The starting design is a 76-residue minibinder that lays two helices against an AraC family transcriptional regulator from Clostridia.

Target sequence: MTQYFSQQTELIKEIHQQLTEHLDQRFTIAELSKQYLINTSTLKEIFKAVYGQPIATYMKEFRVRQAMKLLRETDASIADIANQVGYETQGKFSKAFKDVVQVLPTEYRKMQH

Starting binder: PSEDEEFVEFVKEMMSLIAGALRRLAKRLAKKKAKGGDGSEEEIEELERQMAFLRYNYNGYAKELEEFYRRRAAAQ

Predicted starting complex, target first:
Amino acid sequence: MTQYFSQQTELIKEIHQQLTEHLDQRFTIAELSKQYLINTSTLKEIFKAVYGQPIATYMKEFRVRQAMKLLRETDASIADIANQVGYETQGKFSKAFKDVVQVLPTEYRKMQH
Amino acid sequence: PSEDEEFVEFVKEMMSLIAGALRRLAKRLAKKKAKGGDGSEEEIEELERQMAFLRYNYNGYAKELEEFYRRRAAAQ
């Protein structure tokens, strides 16, 4: 049990690095499980144990935090920022952003001056 | 295909991939045990750890498949 948890924890850290270093890409739980030959239920459980949240929730917040930085530091359009942080459409991005920050991306940007 | 069919096919595919990886590691392990030599004990232990990890994950999928069929049978 301890041996398996430690090895799985190492793989979960690799998965975290892959996800956070490639925000413009989306990886499903199924794809990650196949890549690392790990059970999908185990992947979800260990990720939540190590990072405190389900993988999807964690990544949504991570992407939104990156978007907040881009909104503050650049003049990039909302559509360009959405694409850079891995959202297919501005609409999906704006919804996710509002869920996390409680305001729309355009509203957030206005607040920064 | 239905969501149930997609689930079953995915689990079977994963079990097949893991079984293939186990077969490859088993061949390497047998070769290492037959040759021996300096450092082979450490490498043998590492191979055994990898195989144990894969068996654990294979069994996880097997249990999920058994539970799926049990629940499907109970619903009929």
């Amino acid at each position: 049990m301890t041996q398996y948890f430690s090895q799985q924890t190492e793989l979960i850290k690799e998965i975290h690095q892959q996800l956070t270093e490639h925000l413009d890409q989306r990886f499903t739980i199924a794809e990650l499980s196949k890549q690392y030959l790990i059970n999908t239920s185990t992947l979800k459980e260990i990720f939540k144990a190590v990072y405190g949240q389900p993988i999807a929730t964690y990544m949504k917040e991570f992407r939104v935090r990156q978007a907040m930085k881009l909104l503050r530091e650049t003049d990039a359009s909302i559509a360009d920022i959405a694409n850079q942080v891995g959202y297919e459409t501005q609409g999906k991005f704006s919804k996710a952003f509002k869920d996390v920050v409680q305001v729309l991306p355009t509203e957030y940007r206005k607040m920064q001056h | 295909p239905s969501e149930d069919e997609e689930f079953v096919e995915f689990v079977k595919e994963m079990m097949s991939l893991i079984a293939g990886a186990l077969r490859r590691l088993a061949k390497r392990l047998a070769k290492k045990k037959a040759k021996g030599g300096d450092g082979s004990e450490e490498e043998i232990e590492e191979l055994e750890r990898q195989m144990a990890f894969l068996r654990y994950n294979y069994n996880g999928y097997a249990k999920e498949l058994e539970e799926f069929y049990r629940r499907r049978a109970a619903a009929q």

On binder helix 1, Phe10, Met14, Leu17 and Ile18 together cover the target's Ala30, Ser33, Lys34, Leu37 and Thr40, while Glu13 pairs with target Lys34. Helix 2 runs from the target's Tyr4, Gln7, Gln8 and Leu11 across its Leu37 to Asn39 loop and on to Ser41. All structures and outcomes here are computed predictions about the interface, and none is measured. Each variant is compared with the baseline, the best design so far, and mutations always refer to the binder.

What happens to predicted binding with E64T is that it drops sharply. Binder Glu64 hydrogen-bonds to the target's Asn39 and Ser41, whereas the threonine variant cannot be placed reliably on the target. A small neutral hydroxyl is probably a poor substitute for a carboxylate beside these hydrogen-bond donors.

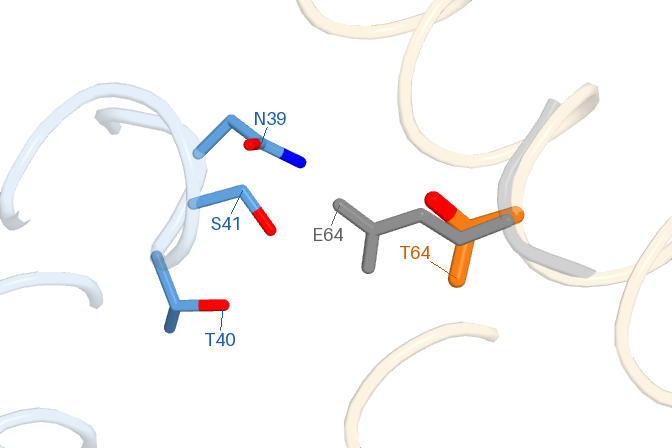
E64T is laid onto the baseline pose beside target Asn39, Thr40 and Ser41, with the old side chain gray, the new one orange and target residues blue. Only one of the repeated predictions is pictured each time, with dashes for its possible hydrogen bonds; the text goes by what most predictions agree on, which may be fewer bonds.

The binder with A21V is predicted to roughly match the baseline. Ala21 on helix 1 only grazes target Leu37, and the larger valine rests against it. The added hydrophobic contact brings no clear benefit, so alanine stays.

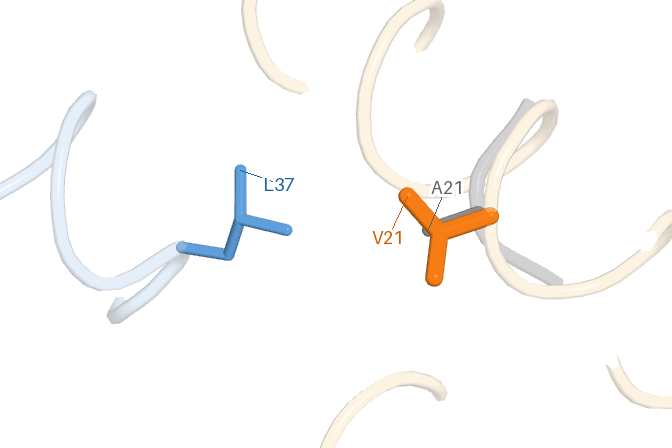
A21V is shown beside target Leu37.

For the L54V variant, modelled binding is far weaker than the baseline's. Leu54 on helix 2 sits against target Leu37, and with valine no dependable binding arrangement emerges. Valine is shorter and its branching is less suited to a helix, so it may fail to fill this hydrophobic junction.

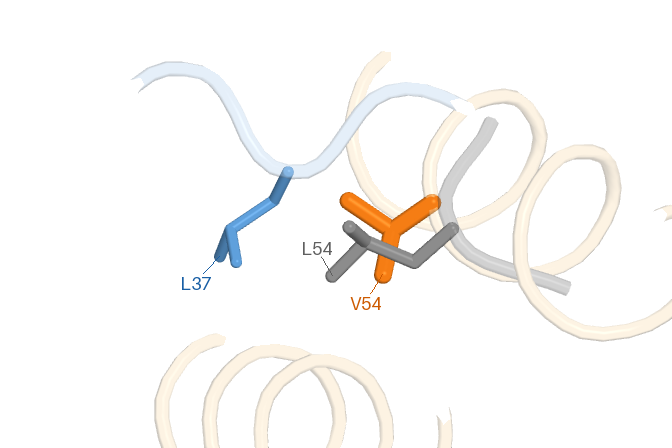
L54V is shown with target Leu37.

With Y61N, the binder's predicted affinity rises. Tyr61 on helix 2 hydrogen-bonds to the backbone of target Ile38 and Thr40 and leans on Asn39, while asparagine merely brushes Asn39. Elsewhere, binder Phe10 gains contact with target Lys34, and binder Asn57 loses its packing against Asn39. These contacts do not readily explain the gain, though removing a bulky ring may let the helices settle better. Y61N joins the baseline.

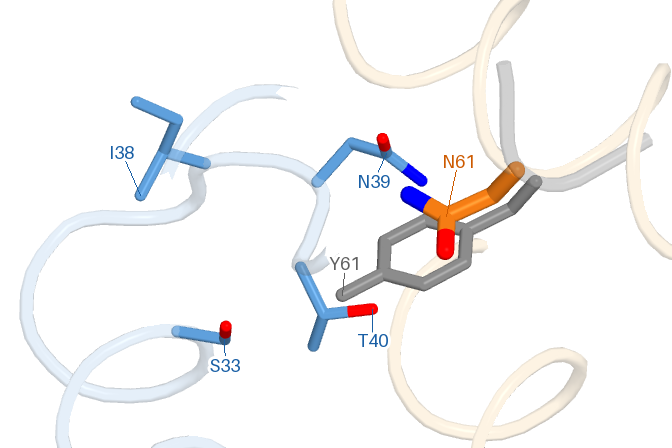
Y61N is shown among target Ser33, Ile38, Asn39 and Thr40.

If we introduce E13I, we see much looser predicted binding. Binder Glu13 lies along target Lys34 and forms a salt bridge with it, but the isoleucine variant has no well-defined placement. Isoleucine cannot answer the lysine's positive charge, which suggests that the charge pairing matters.

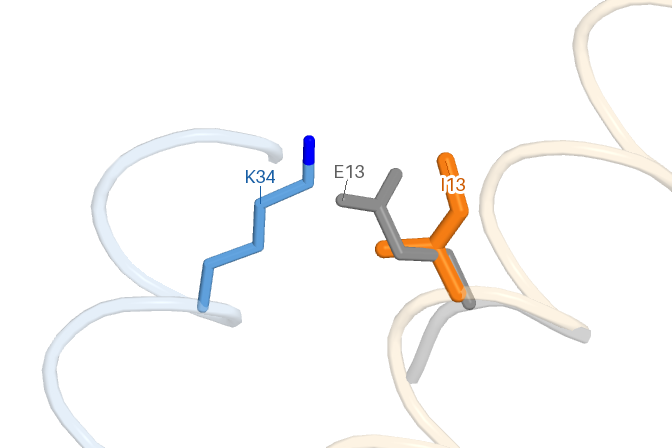
E13I is laid onto the baseline pose beside target Lys34.

What happens to computed binding with R49K is that it stays about level. Arg49 on helix 2 touches target Gln3 and Gln7, while lysine keeps the positive charge and only the Gln3 contact. Touching Gln7 from here seems dispensable, and the baseline is unchanged.

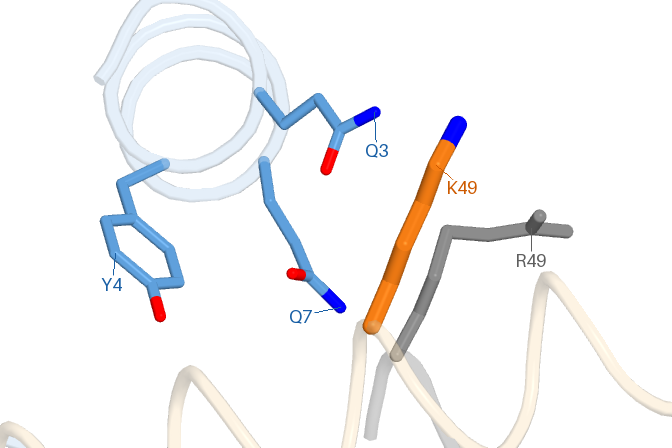
R49K is shown near target Gln3, Tyr4 and Gln7.

The binder with N57Q is expected to bind about as well as the baseline. Both amides rest on target Ile38 and hydrogen-bond to the backbone of Asn39, so the extra methylene appears tolerated. Target Tyr4 trades binder Ala52 for Phe53, and binder Arg49 leaves target Gln3. Asn57 stays.

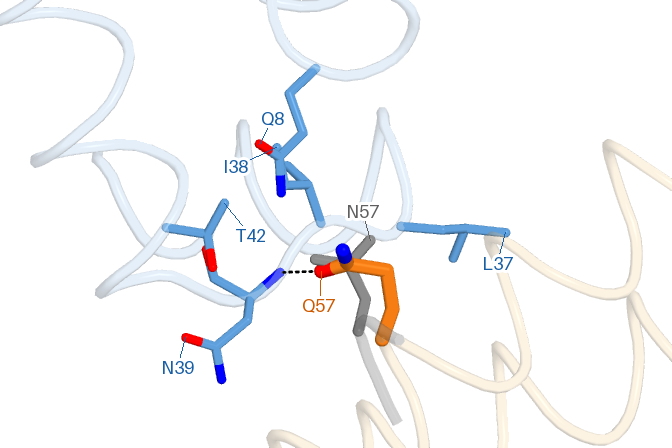
N57Q is shown with target Gln8, Leu37, Ile38, Asn39 and Thr42.

For the E64K variant, predicted binding is weaker than the baseline's. The glutamate's hydrogen bonds to target Asn39 and Ser41 disappear, and the binder docks differently, with its lysine against the target's Gln53 and salt-bridged to the target's Glu61. Reversing the charge probably undoes the original polar anchor, and a salt bridge elsewhere does not make up for it.

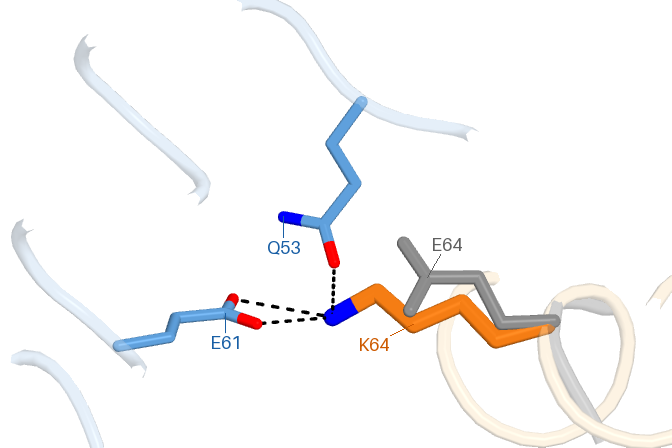
E64K is shown near target Gln53 and Glu61, with the old binder laid onto the new pose.

With N61P, modelled affinity falls steeply. Binder Asn61 has only a glancing contact with target Asn39, yet proline leaves no trustworthy model of the complex. The likely cause is structural: proline lacks the backbone NH that a helix uses for hydrogen bonding, and it may distort helix 2.

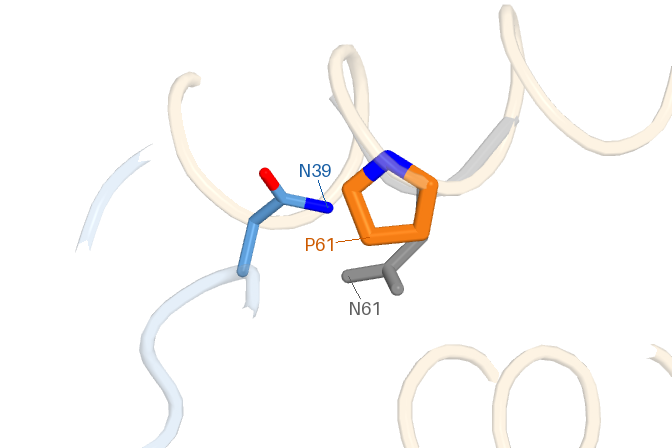
N61P is laid onto the baseline pose beside target Asn39.

If we introduce A52G, we see essentially steady predicted binding. The methyl of binder Ala52 touches target Tyr4, whereas glycine makes a backbone hydrogen bond to it. Binder Phe53 also reaches Tyr4, and binder Arg49 loses target Gln3. These exchanges seem to cancel, and alanine is kept.

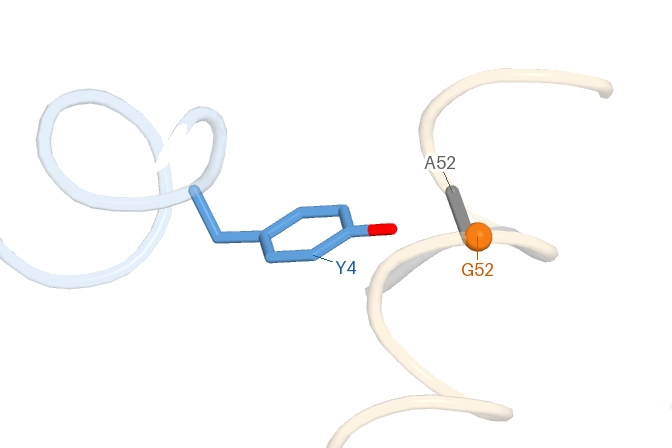
A52G is shown beside target Tyr4.

What happens to predicted binding with E64D is that it goes up. Aspartate keeps the hydrogen bonds to target Asn39 and Ser41, and binder Asn61 now bonds to Asn39 too, although binder Arg49 loses target Gln3. The same carboxylate on a shorter, less flexible arm may hold this polar patch more snugly. The baseline becomes Y61N+E64D.

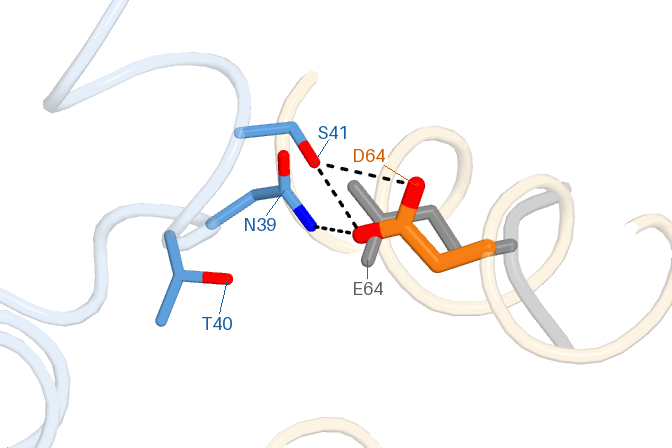
E64D is shown with target Asn39, Thr40 and Ser41.

The binder with Q50K roughly matches the baseline in computed binding. Gln50 on helix 2 just skims target Gln7, and lysine finds no lasting partner. This position seems to contribute little, and the mutation is not carried forward.

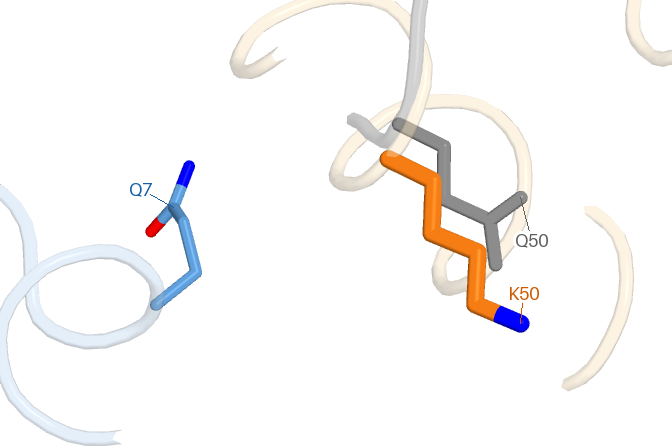
Q50K is shown near target Gln7.

For the F10Y variant, binding is predicted to be weaker than the baseline's. Binder Phe10 nestles among target Ala30, Lys34 and Thr40. Tyrosine retains Ala30 and Thr40 and adds a hydrogen bond to the Ala30 backbone, but loses Lys34, which binder Leu17 now touches. Accommodating the hydroxyl may shift the ring out of a better seat.

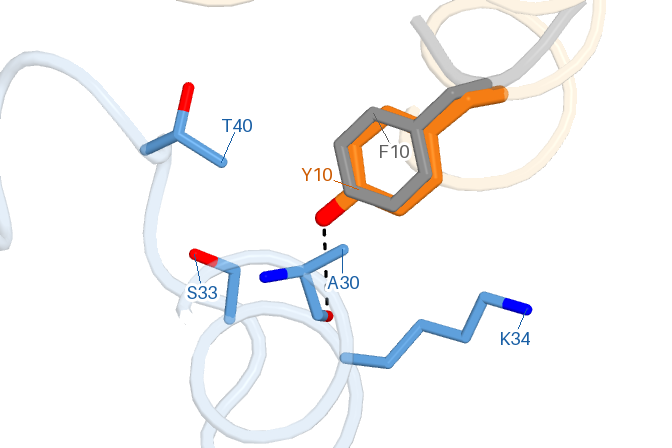
F10Y is shown among target Ala30, Ser33, Lys34 and Thr40.

With F53Y, expected affinity holds about steady. Binder Phe53 contacts target Gln7, Gln8, Leu11 and Ile38. Tyrosine keeps Gln7 and Leu11 and hydrogen-bonds to the backbone of target Tyr36, while binder Glu13 loses its packing against target Lys34. The new bond plausibly offsets the lost packing, and phenylalanine stays.

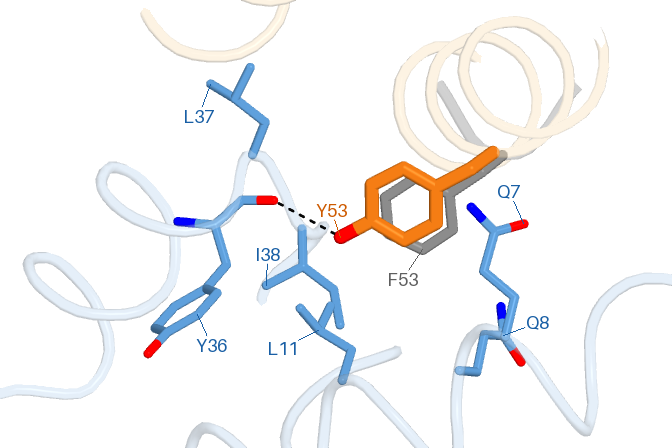
F53Y is shown with target Gln7, Gln8, Leu11, Tyr36, Leu37 and Ile38.

If we introduce R49Q, we see little change in modelled binding. In this baseline, binder Arg49 hardly reaches target Gln7. Glutamine lies against target Gln3 and bonds to Gln7 through its own backbone, but contacts at this edge appear to count for little. Arginine remains.

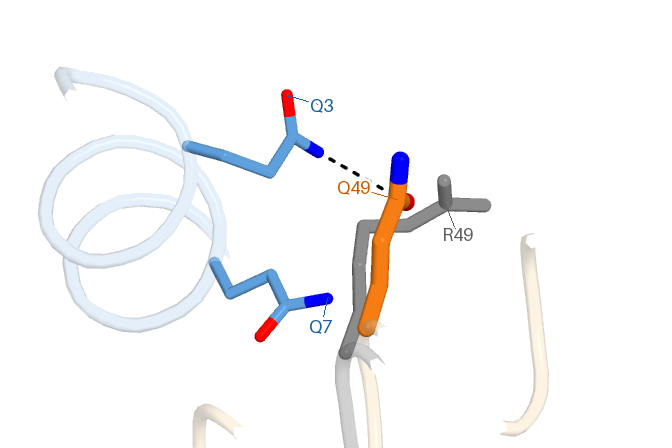
R49Q is shown beside target Gln3 and Gln7.

What happens to computed binding with G60L is that it strengthens. Binder Gly60 makes a backbone hydrogen bond to target Asn39, whereas leucine lays a side chain against it. Binder Leu17 gains target Lys34, and target Tyr4 swaps binder Ala52 for Phe53. Hydrogen bonds from binder Asn61 to Asn39 and from binder Asp64 to target Ser41 are lost. Better packing and a steadier helix probably outweigh those losses, and G60L enters the baseline.

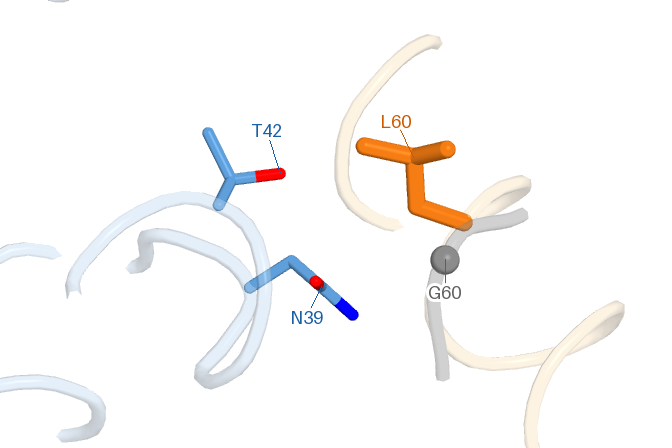
G60L is shown with target Asn39 and Thr42.

The binder with F10W is predicted to underperform the baseline by a wide margin. Like phenylalanine, tryptophan contacts target Ala30 and Lys34, and it adds a hydrogen bond to target Thr40, while binder Glu13 stops packing against Lys34. The contacts alone hardly explain so large a drop. As with tyrosine, a bigger ring may fit this site poorly.

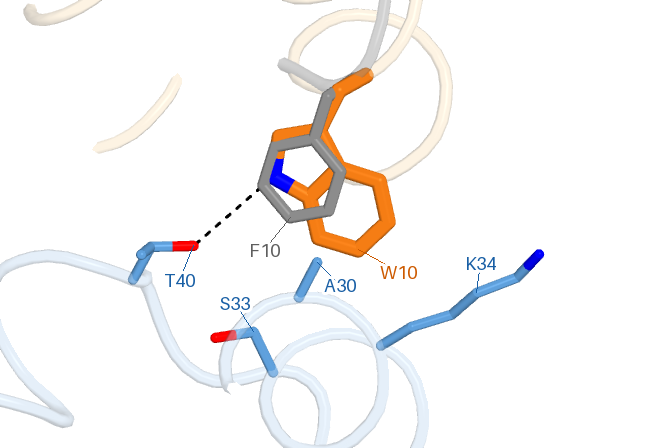
F10W is shown among target Ala30, Ser33, Lys34 and Thr40.

For the Y56I variant, predicted binding is on par with the baseline's. Either side chain rests on target Tyr4, so an aromatic ring seems unnecessary. Binder Phe53 exchanges target Gln8 for Ile38, and binder Arg49 gains contact with target Gln3 and a backbone hydrogen bond to Gln7. Tyr56 stays.

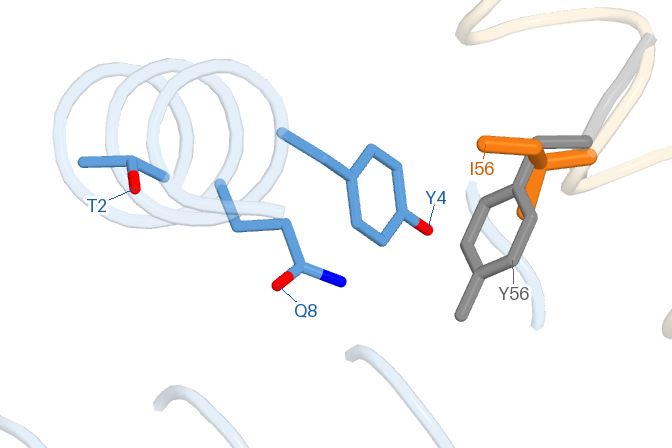
Y56I is shown near target Thr2, Tyr4 and Gln8.

The best design overall is G60L+Y61N+E64D. Its interface is modelled with confidence, and its predicted binding is far better than that of the starting design.

Final binder: PSEDEEFVEFVKEMMSLIAGALRRLAKRLAKKKAKGGDGSEEEIEELERQMAFLRYNYNLNAKDLEEFYRRRAAAQ

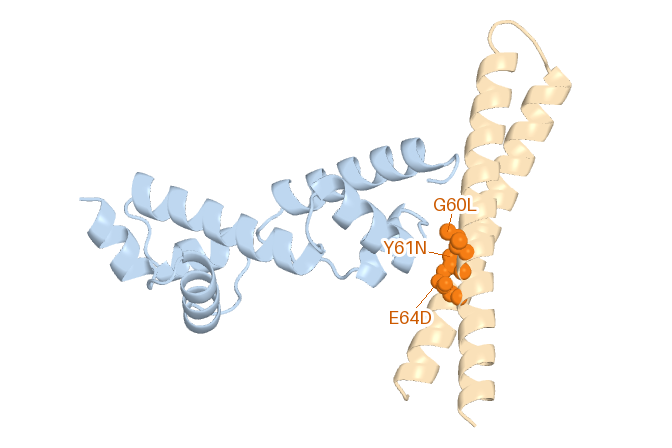
The whole final complex is shown with the target pale blue, the binder pale orange and the side chains of G60L+Y61N+E64D as orange spheres.

The predictions favor a binder that surrounds target Leu37 with hydrophobic side chains, here Met14, Ile18 and Leu54, with leucine much preferred to valine at 54. Beside target Ala30 and Lys34, they favor phenylalanine at binder position 10 and glutamate at 13. Near target Tyr4 and Leu11 there is more freedom: binder position 53 accepts phenylalanine or tyrosine, 56 accepts tyrosine or isoleucine, and the changes tried at 49, 50 and 52 matter little.

The predicted gains all lie around target Asn39. There the binder does best with leucine at 60, asparagine in place of tyrosine at 61 and a short carboxylate at 64, alongside an amide at 57 that bonds to the target backbone. The predictions argue against enlarging the ring at 10, even for an extra hydrogen bond, against giving up the negative charge at 13 or 64, and against interrupting helix 2 with proline.